The target is a helix-turn-helix protein from Burkholderiales.

Target sequence: MSKSKRHGASSRDAGGFVPIPWMVLDSAAYLQLSHPAKSLLLEIARQFHGDDNGRMILTLAHLKPRGWTSYDTIQRAKQELLDAGLIFETVKGHRPHKASWYALTWLSLDKLDGFDQGASVGFVRSAYLKTQALLRQTV

Starting nanobody, numbered sequentially along its chain: QLQLVESGGGLVQAGGSMRLSCAASGFNNGYAVGWHRQAPGKQRELVAKIFLDDTEYDDSVKGRFTISRDNTKNTVYLQMNSLKVEDTAVYYCAAANILSMRNDAYWGQGTQVTVSS

Predicted complex (target, then binder):
């Protein structure tokens, strides 16, 4: 796409975009995901506003307006993303009033205040690449 | 559970050096290990972290502190050089199993580092 068209017409529909690196989309971690898990990853990535990685929410209440209706489907998809190393839990929530928070692992954590104290040591940038290498070593 | 044993703290003059150690019998390559510090009245903050061959440092300690790992001794070290009074804090070792992808860290009891002017 040409960058020279900014002042007359846009070559894109209005609004922002969801920047997912090809490294993620081509990874074994992504390719092994179920369709619901791939869809959930897209919903998480849509929540990122440029400076809030680590504050994404995956509750049924937040996802229902987006067309998600099953708590169990959300929990299974979320567990796939965690197991694949594509998201990390930065805050452990407690029902009924505290949602868990999540980060995308292809981005750095933003604004560490408010995360559980262990998040900074447990969060590994690009974990989805590194967990596959680790599993090969430990098997 | 994983028990972290910190050692090496104490009193040191500004400009001096000190090495902290964090040992656990259950360490393996799946653990990220970090040193955090907490000065009086401040929040605990990550100082340095190591996972496999990757290291990270807080900007305030880059070039002065080095984190390293000896897998034969199941020990992670923090070498602190050119110490400043503002490095005074309780230093905590923390470890997290990366495969959990959850905020479940093990913490040591802490070791005091005091830098005198």
């Amino acid at each position: 796409m040409s960058k020279s068209k900014r002042h007359g017409a846009s070559s894109r529909d209005a609004g922002g975009f969801v920047p997912i690196p090809w490294m993620v989309l081509d990874s074994a971690a992504y390719l092994q995901l179920s369709h619901p898990a791939k869809s959930l990853l897209l919903e998480i990535a849509r929540q990122f506003h440029g400076d809030d990685n680590g504050r994404m929410i995956l509750t049924l209440a937040h996802l229902k307006p987006r067309g998600w209706t099953s708590y169990d489907t959300i929990q299974r998809a979320k567990q796939e993303l965690l197991d694949a190393g594509l998201i990390f839990e930065t805050v452990k929530g407690h029902r009924p009033h505290k949602a868990s928070w999540y980060a995308l692992t292809w981005l750095s954590l933003d604004k560490l205040d408010g995360f559980d104290q262990g998040a900074s040591v447990g969060f590994v940038r690009s974990a989805y690449l590194k967990t596959q290498a680790l599993l090969r070593q430990t098997v | 559970q994983l028990q972290l044993v910190e050692s090496g703290g104490g009193l040191v003059q500004a400009g001096g050096s000190m090495r902290l150690s964090c040992a656990a019998s259950g360490f393996n390559n799946g653990y990220a290990v970090g040193w955090h510090r907490q000065a009086p009245g401040k929040q605990r903050e990550l100082v340095a972290k190591i996972f496999l061959d990757d290291t990270e440092y807080d900007d305030s300690v880059k070039g002065r502190f080095t984190i390293s790992r000896d897998n034969t001794k199941n020990t992670v070290y923090l070498q602190m050089n050119s110490l400043k009074v503002e490095d005074t804090a309780v230093y905590y070792c923390a470890a997290a199993n990366i495969l959990s992808m959850r905020n479940d860290a093990y913490w040591g009891q802490g070791t005091q580092v005091t830098v005198s002017s």

All structures and changes in binding described here are computed predictions, not measurements.

## Mutant 1: Ala96Gly

Binder Ala96, in CDR3, rests against target Val121. Removing its methyl group is predicted to be neutral, and the starting design remains the current lead. Gly96 only grazes target Gly122, while binder Ala105 now meets target Gly118. The methyl apparently contributes little, or nearby packing makes up for it.

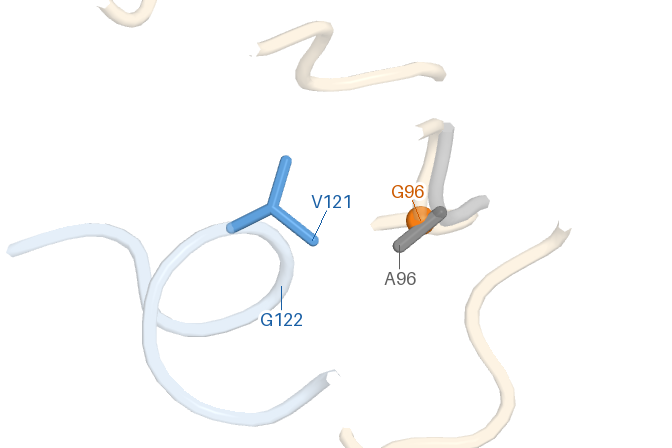
Ala96Gly is shown with the old side chain in gray, the new residue in orange, and target Val121 and Gly122 in blue. The close-ups each come from a single predicted structure, whose polar contacts are dashed; the text counts only contacts that most of the models share.

## Mutant 2: Met101Gln

Met101 in CDR3 lies against target Leu82, Gly85, Phe88 and Ala127, and its backbone hydrogen-bonds to that of Glu89. Glutamine here is predicted to be beneficial, making this mutant the current lead.

Gln101 gives up Ala127, keeps the other contacts and adds a hydrogen bond to the backbone of target Ile87. It probably suits the site because it is about as long as methionine but can also satisfy a polar backbone group.

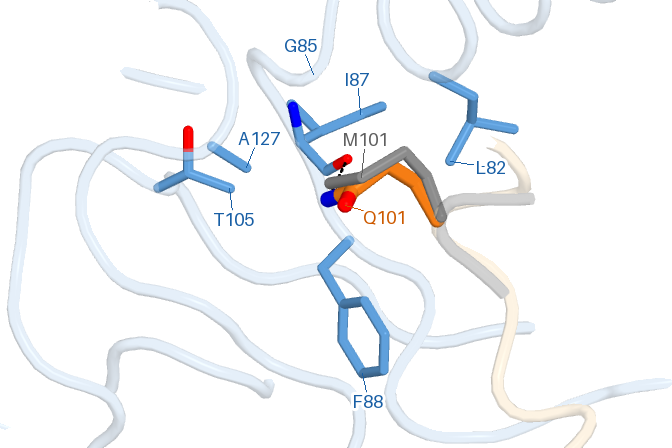
Met101Gln is shown among target Leu82, Gly85, Ile87, Phe88 and Ala127.

## Mutant 3: Lys49Phe/Gln101Tyr

Lys49 in CDR2 hydrogen-bonds to the backbones of target Ser120 and Phe123 and touches Val121, while binder Gln101 bonds to target Ile87. Making both aromatic is predicted to be severely damaging, and neither edit is kept.

The mutant cannot be placed reliably on the target, so its contacts are unknown. Phenylalanine cannot supply lysine's side-chain hydrogen bonds, and tyrosine may be too bulky, but the two effects cannot be separated.

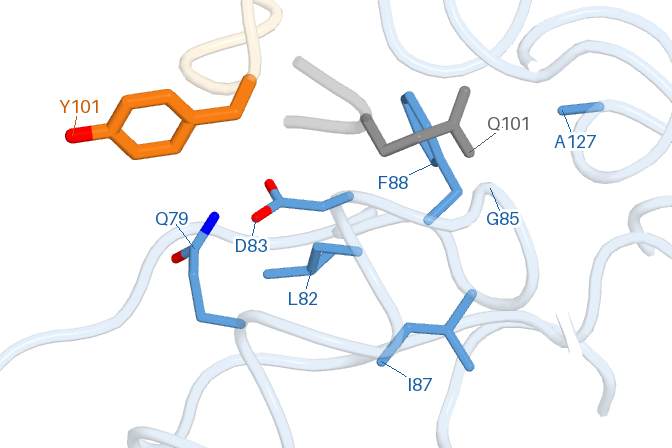
Gln101Tyr is shown near target Leu82, Gly85, Ile87 and Phe88, with the mutant superimposed on the earlier design's pose.

## Mutant 4: Leu99Ile

In the current lead, CDR3 residue Leu99 contacts target Thr131. Its isomer is predicted to be tolerated, with no gain, so leucine stays. Ile99 leans on target Leu134 and Leu135 instead, which suggests an even trade between neighboring contacts.

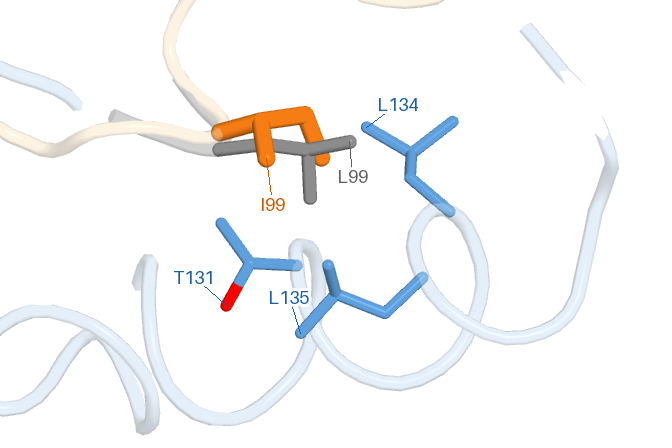
Leu99Ile is shown beside target Thr131, Leu134 and Leu135.

## Mutant 5: Asn103Ile

Binder Asn103 sits against target Asp116, Gly118 and Ala119 and hydrogen-bonds to the Asp116 backbone. Isoleucine is predicted to be deleterious and is dropped.

Ile103 keeps those neighbors and also reaches target Glu89 and Lys92, but the hydrogen bond disappears. Extra contact probably cannot repay the cost of putting a nonpolar side chain among charged groups.

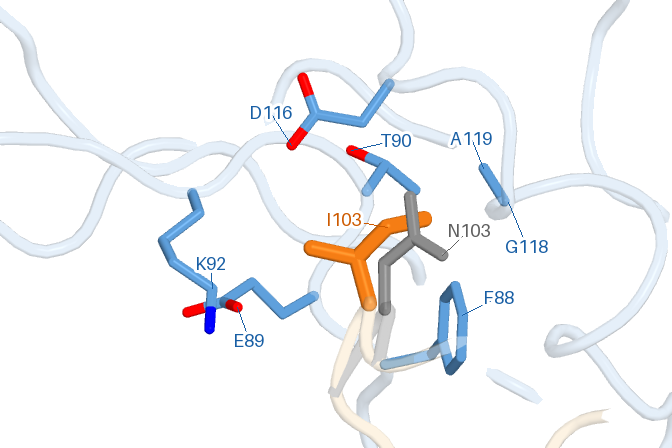
Asn103Ile is shown with target Glu89, Lys92, Asp116, Gly118 and Ala119.

## Mutant 6: Asp54Gln/Gln101Tyr

Asp54 in CDR2 forms a salt bridge with target Lys130, and binder Gln101 nestles among target Leu82, Gly85 and Phe88. The pair of edits is predicted to be strongly deleterious, leaving the current lead unchanged.

Gln54 still touches and hydrogen-bonds to Lys130, without the charge pairing. Tyr101 lies against target Gln79 and Leu82 and loses the bonds to Ile87 and Glu89, while binder Arg102 loses its bond to Gln79. The ring may not fit where glutamine does, although the missing salt bridge could also matter.

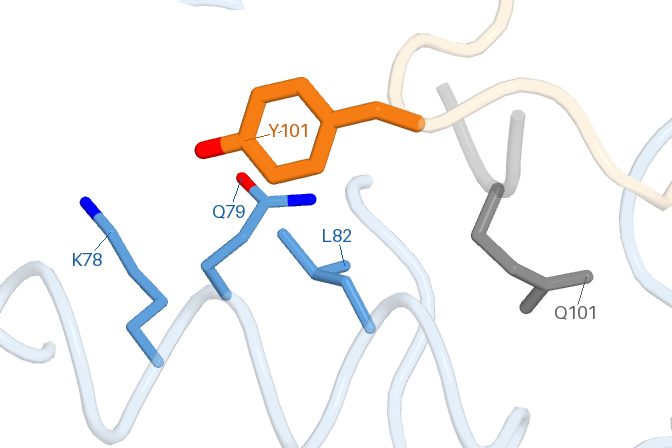
Gln101Tyr is shown near target Lys78, Gln79 and Leu82, with the old binder superimposed on the new pose.

## Mutant 7: Ala94Ile

Ala94, at the base of CDR3, makes only glancing contact with target Val121. Enlarging it to isoleucine is predicted to be neutral, and alanine is retained. Ile94 presses against Val121, but binder His36 loses its own contact with that residue, so one side chain may simply take over from another.

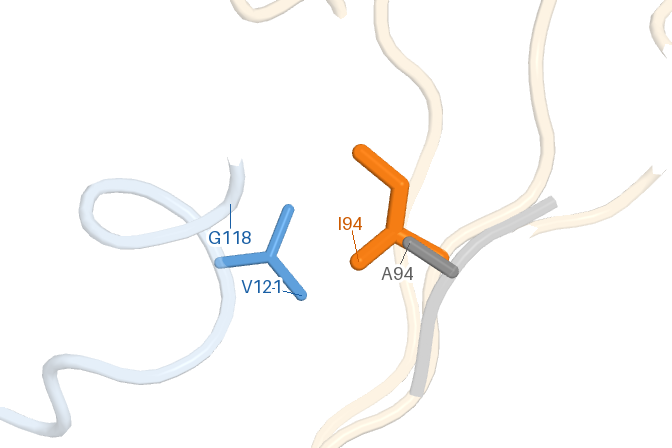
Ala94Ile is shown next to target Gly118 and Val121.

## Mutant 8: Gly30Ser/Ile98Val

Gly30 in CDR1 brushes target Leu134, and Ile98 in CDR3 contacts target Val124 and Thr131. Together the edits are predicted to be advantageous, and both enter the current lead.

Ser30 still only brushes Leu134, while Val98 keeps Val124 and lets go of Thr131. These contacts do not explain the gain, and neither edit can be credited alone.

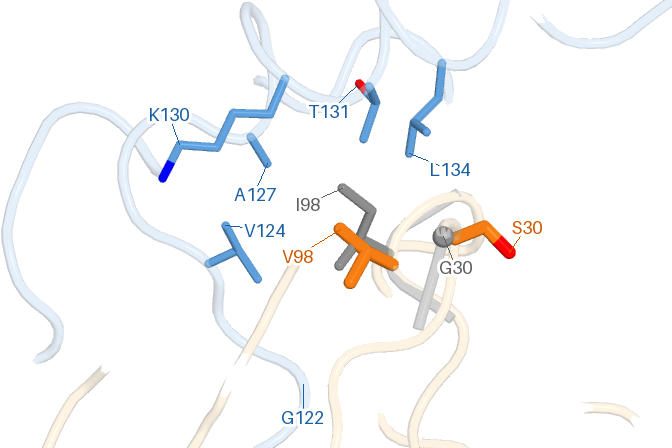
Gly30Ser/Ile98Val is shown with target Val124, Thr131 and Leu134.

## Mutant 9: Gln101Trp

Binder Gln101 fits against target Leu82, Gly85 and Phe88 and bonds to the backbone at Ile87 and Glu89. Tryptophan is predicted to be damaging, so glutamine stays.

Trp101 merely skims target Gln79, Leu82 and Asp83 and makes neither hydrogen bond. Next door, binder Arg102 loses its bond to Gln79 and its packing with Glu89, and approaches the like charge of target Lys92. The large ring seems to be excluded from the site, disturbing its neighbor too.

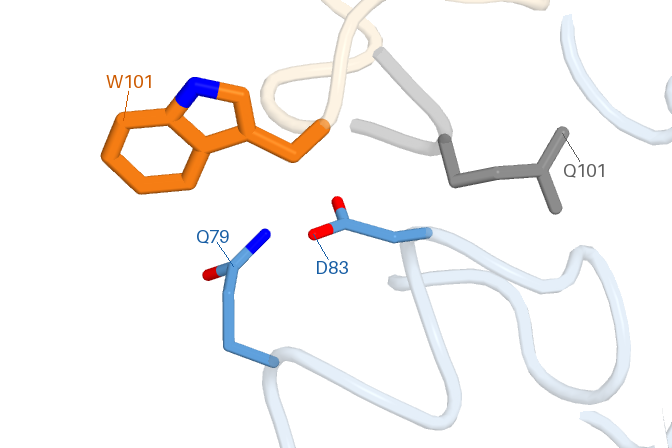
Gln101Trp is shown near target Gln79 and Asp83, with the old binder superimposed on the new pose.

## Mutant 10: Ala32Lys

Ala32 in CDR1 lies just within reach of target Val121 and Val124. Lysine at this position is predicted to be highly deleterious and is not adopted.

Lys32 contacts target Gly122 and Val124 and hydrogen-bonds to the Gly122 backbone, while binder Gln101 loses its bond to target Ile87. Burying a long, charged side chain beside nonpolar residues probably costs more than the new contacts return.

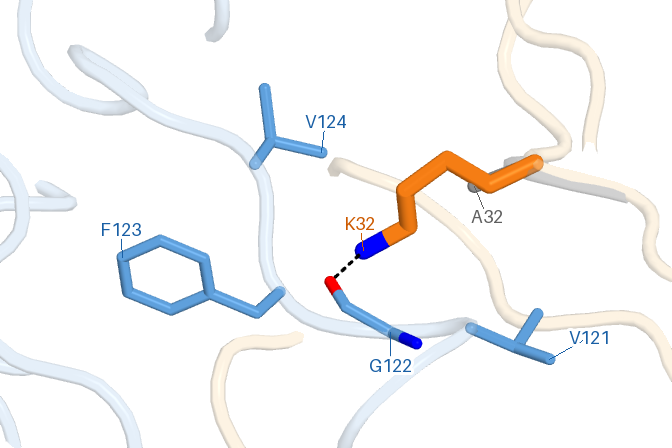
Ala32Lys is shown against target Val121, Gly122, Phe123 and Val124.

## Mutant 11: Gln101Gly

This edit removes the binder side chain that touches target Leu82, Gly85 and Phe88 and bonds to Ile87. The change is predicted to be deleterious, and the current lead stands.

Gly101 retains only the backbone bond to target Glu89, and binder Arg102 again comes near target Lys92. Taken with methionine and tryptophan, this suggests that the site needs filling by a slender side chain, ideally one with a polar tip.

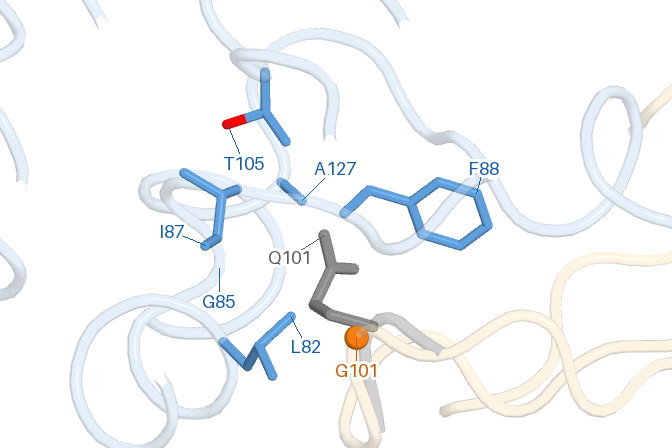
Gln101Gly is shown among target Leu82, Gly85, Ile87 and Phe88.

## Mutant 12: Ala96His

In the current lead, binder Ala96 lightly touches target Val121 and Gly122. Introducing histidine is predicted to be damaging, and the edit is set aside.

His96 settles against Gly122, but hydrogen bonds are lost from binder His36 to target Ser120 and from binder Gln101 to target Ile87. Although other contacts appear, the ring probably nudges the interface out of place, which the tolerated glycine would not do.

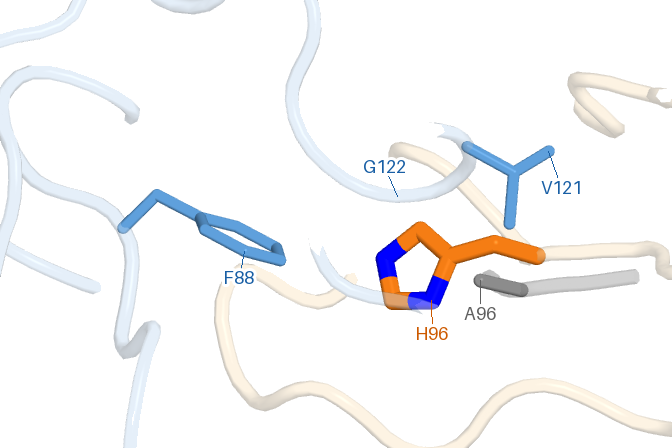
Ala96His is shown with target Phe88, Val121 and Gly122.

## Mutant 13: Ser100Thr

Ser100 in CDR3 has only marginal contact with target Leu82. Threonine is predicted to be beneficial and joins the current lead.

Thr100 is just as loosely engaged, and binder Arg44 loses contact with target Gln117, so the contacts offer no explanation. The branched side chain might steady the loop.

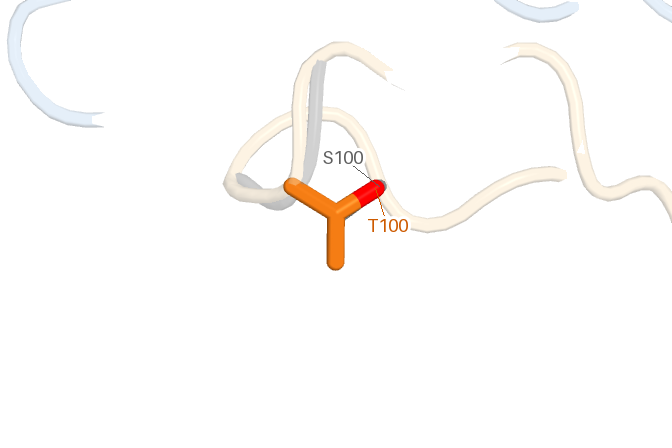
Ser100Thr is shown with no target residue near enough to be drawn.

## Mutant 14: Phe51Asn

Phe51 in CDR2 rests on target Val124 and Lys130. Exchanging it for asparagine is predicted to be severely damaging, so phenylalanine remains.

Asn51 scarcely reaches Val124. Farther off, binder His36 loses its bond to target Ser120, and binder Asn103 loses contact with target Phe88 and a bond to the Glu89 backbone. The ring likely provides a broad nonpolar surface that helps seat the binder.

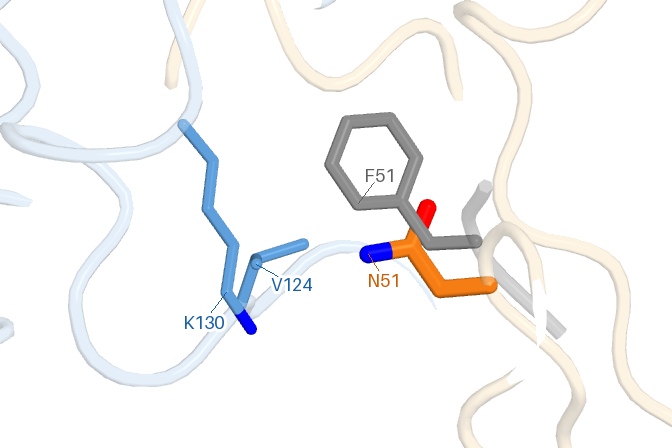
Phe51Asn is shown beside target Val124 and Lys130.

## Mutant 15: Glu56Asp

Glu56 in CDR2 has no persistent contact with the target. Shortening it is predicted to be neutral, and the edit is not carried forward. Asp56 is equally uninvolved, and preserving the charge away from the interface presumably changes little.

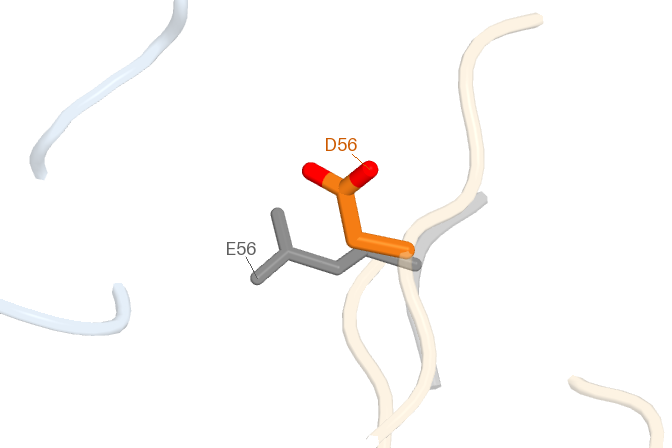
Glu56Asp is shown without target residues, as none lies close enough.

## Mutant 16: Leu52Val

Leu52 in CDR2 leans on target Leu134. The smaller valine is predicted to be tolerated, though it does not displace the current lead. Val52 makes no lasting target contact, suggesting that this peripheral packing is dispensable.

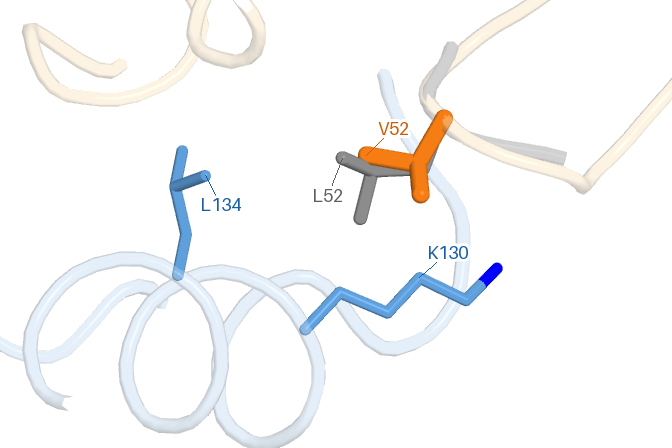
Leu52Val is shown with target Lys130 and Leu134.

## Mutant 17: Gly34Met/Phe51Val

Binder Gly34 just reaches target Val121, and binder Phe51 covers target Val124 and Lys130. This combination is predicted to be strongly deleterious, and both edits are discarded.

Met34 packs against Val121, and Val51 still touches both partners of the old ring. However, target Ser120 loses its hydrogen bonds with binder His36 and Lys49 and its contact with binder Leu46. Methionine may crowd this patch, valine may be too small to replace the ring, or both.

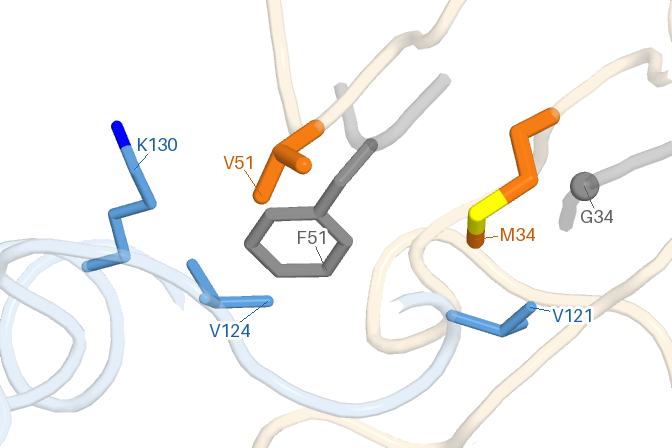
Gly34Met/Phe51Val is shown with target Val121, Val124 and Lys130.

## The resulting design

The best design is mutant 13, which carries Gly30Ser/Ile98Val/Ser100Thr/Met101Gln. Relative to the start, this set of edits is predicted to be strongly advantageous, and its interface is modelled with confidence.

Final sequence: QLQLVESGGGLVQAGGSMRLSCAASGFNNSYAVGWHRQAPGKQRELVAKIFLDDTEYDDSVKGRFTISRDNTKNTVYLQMNSLKVEDTAVYYCAAANVLTQRNDAYWGQGTQVTVSS

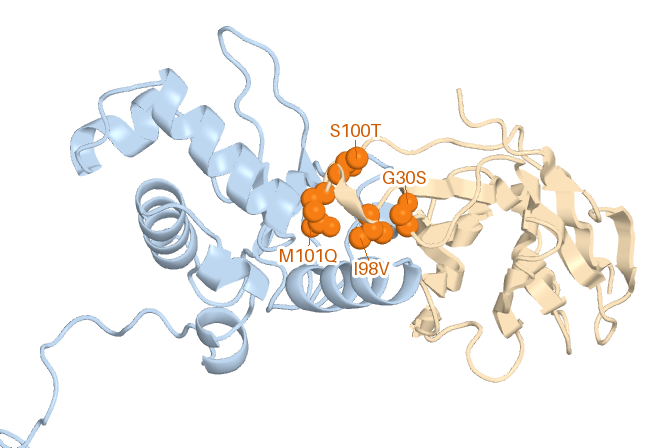
The final complex is shown with the target in pale blue, the binder in pale orange, and side chains that differ from the start as orange spheres.

## What this target wants from a binder

The predictions favor a CDR3 that pairs with the target strand around Glu89 and places polar side chains along it. Glutamine is the best residue tried at binder position 101, where it fills the space by target Leu82 and Phe88 and bonds to the Ile87 backbone. Asparagine is preferred to isoleucine at binder position 103. In the final model, binder Arg102 and Asp104 add salt bridges to target Glu89 and Lys92, respectively.

A second patch runs from target Ser120 to Lys130. Here the models favor keeping the aromatic ring of binder Phe51. They also show binder His36 and Lys49 hydrogen-bonding to target Ser120, and binder Asp54 pairing with target Lys130, although no mutant isolates these residues.

Modest nonpolar swaps are predicted to be tolerated at binder positions 52, 94 and 99, whereas positions 32 and 96 appear best kept small. The predictions argue against a large ring or glycine at binder position 101, a buried charge near target Val121, and added bulk that gains contact at the expense of the hydrogen bonds to target Ile87 and Ser120.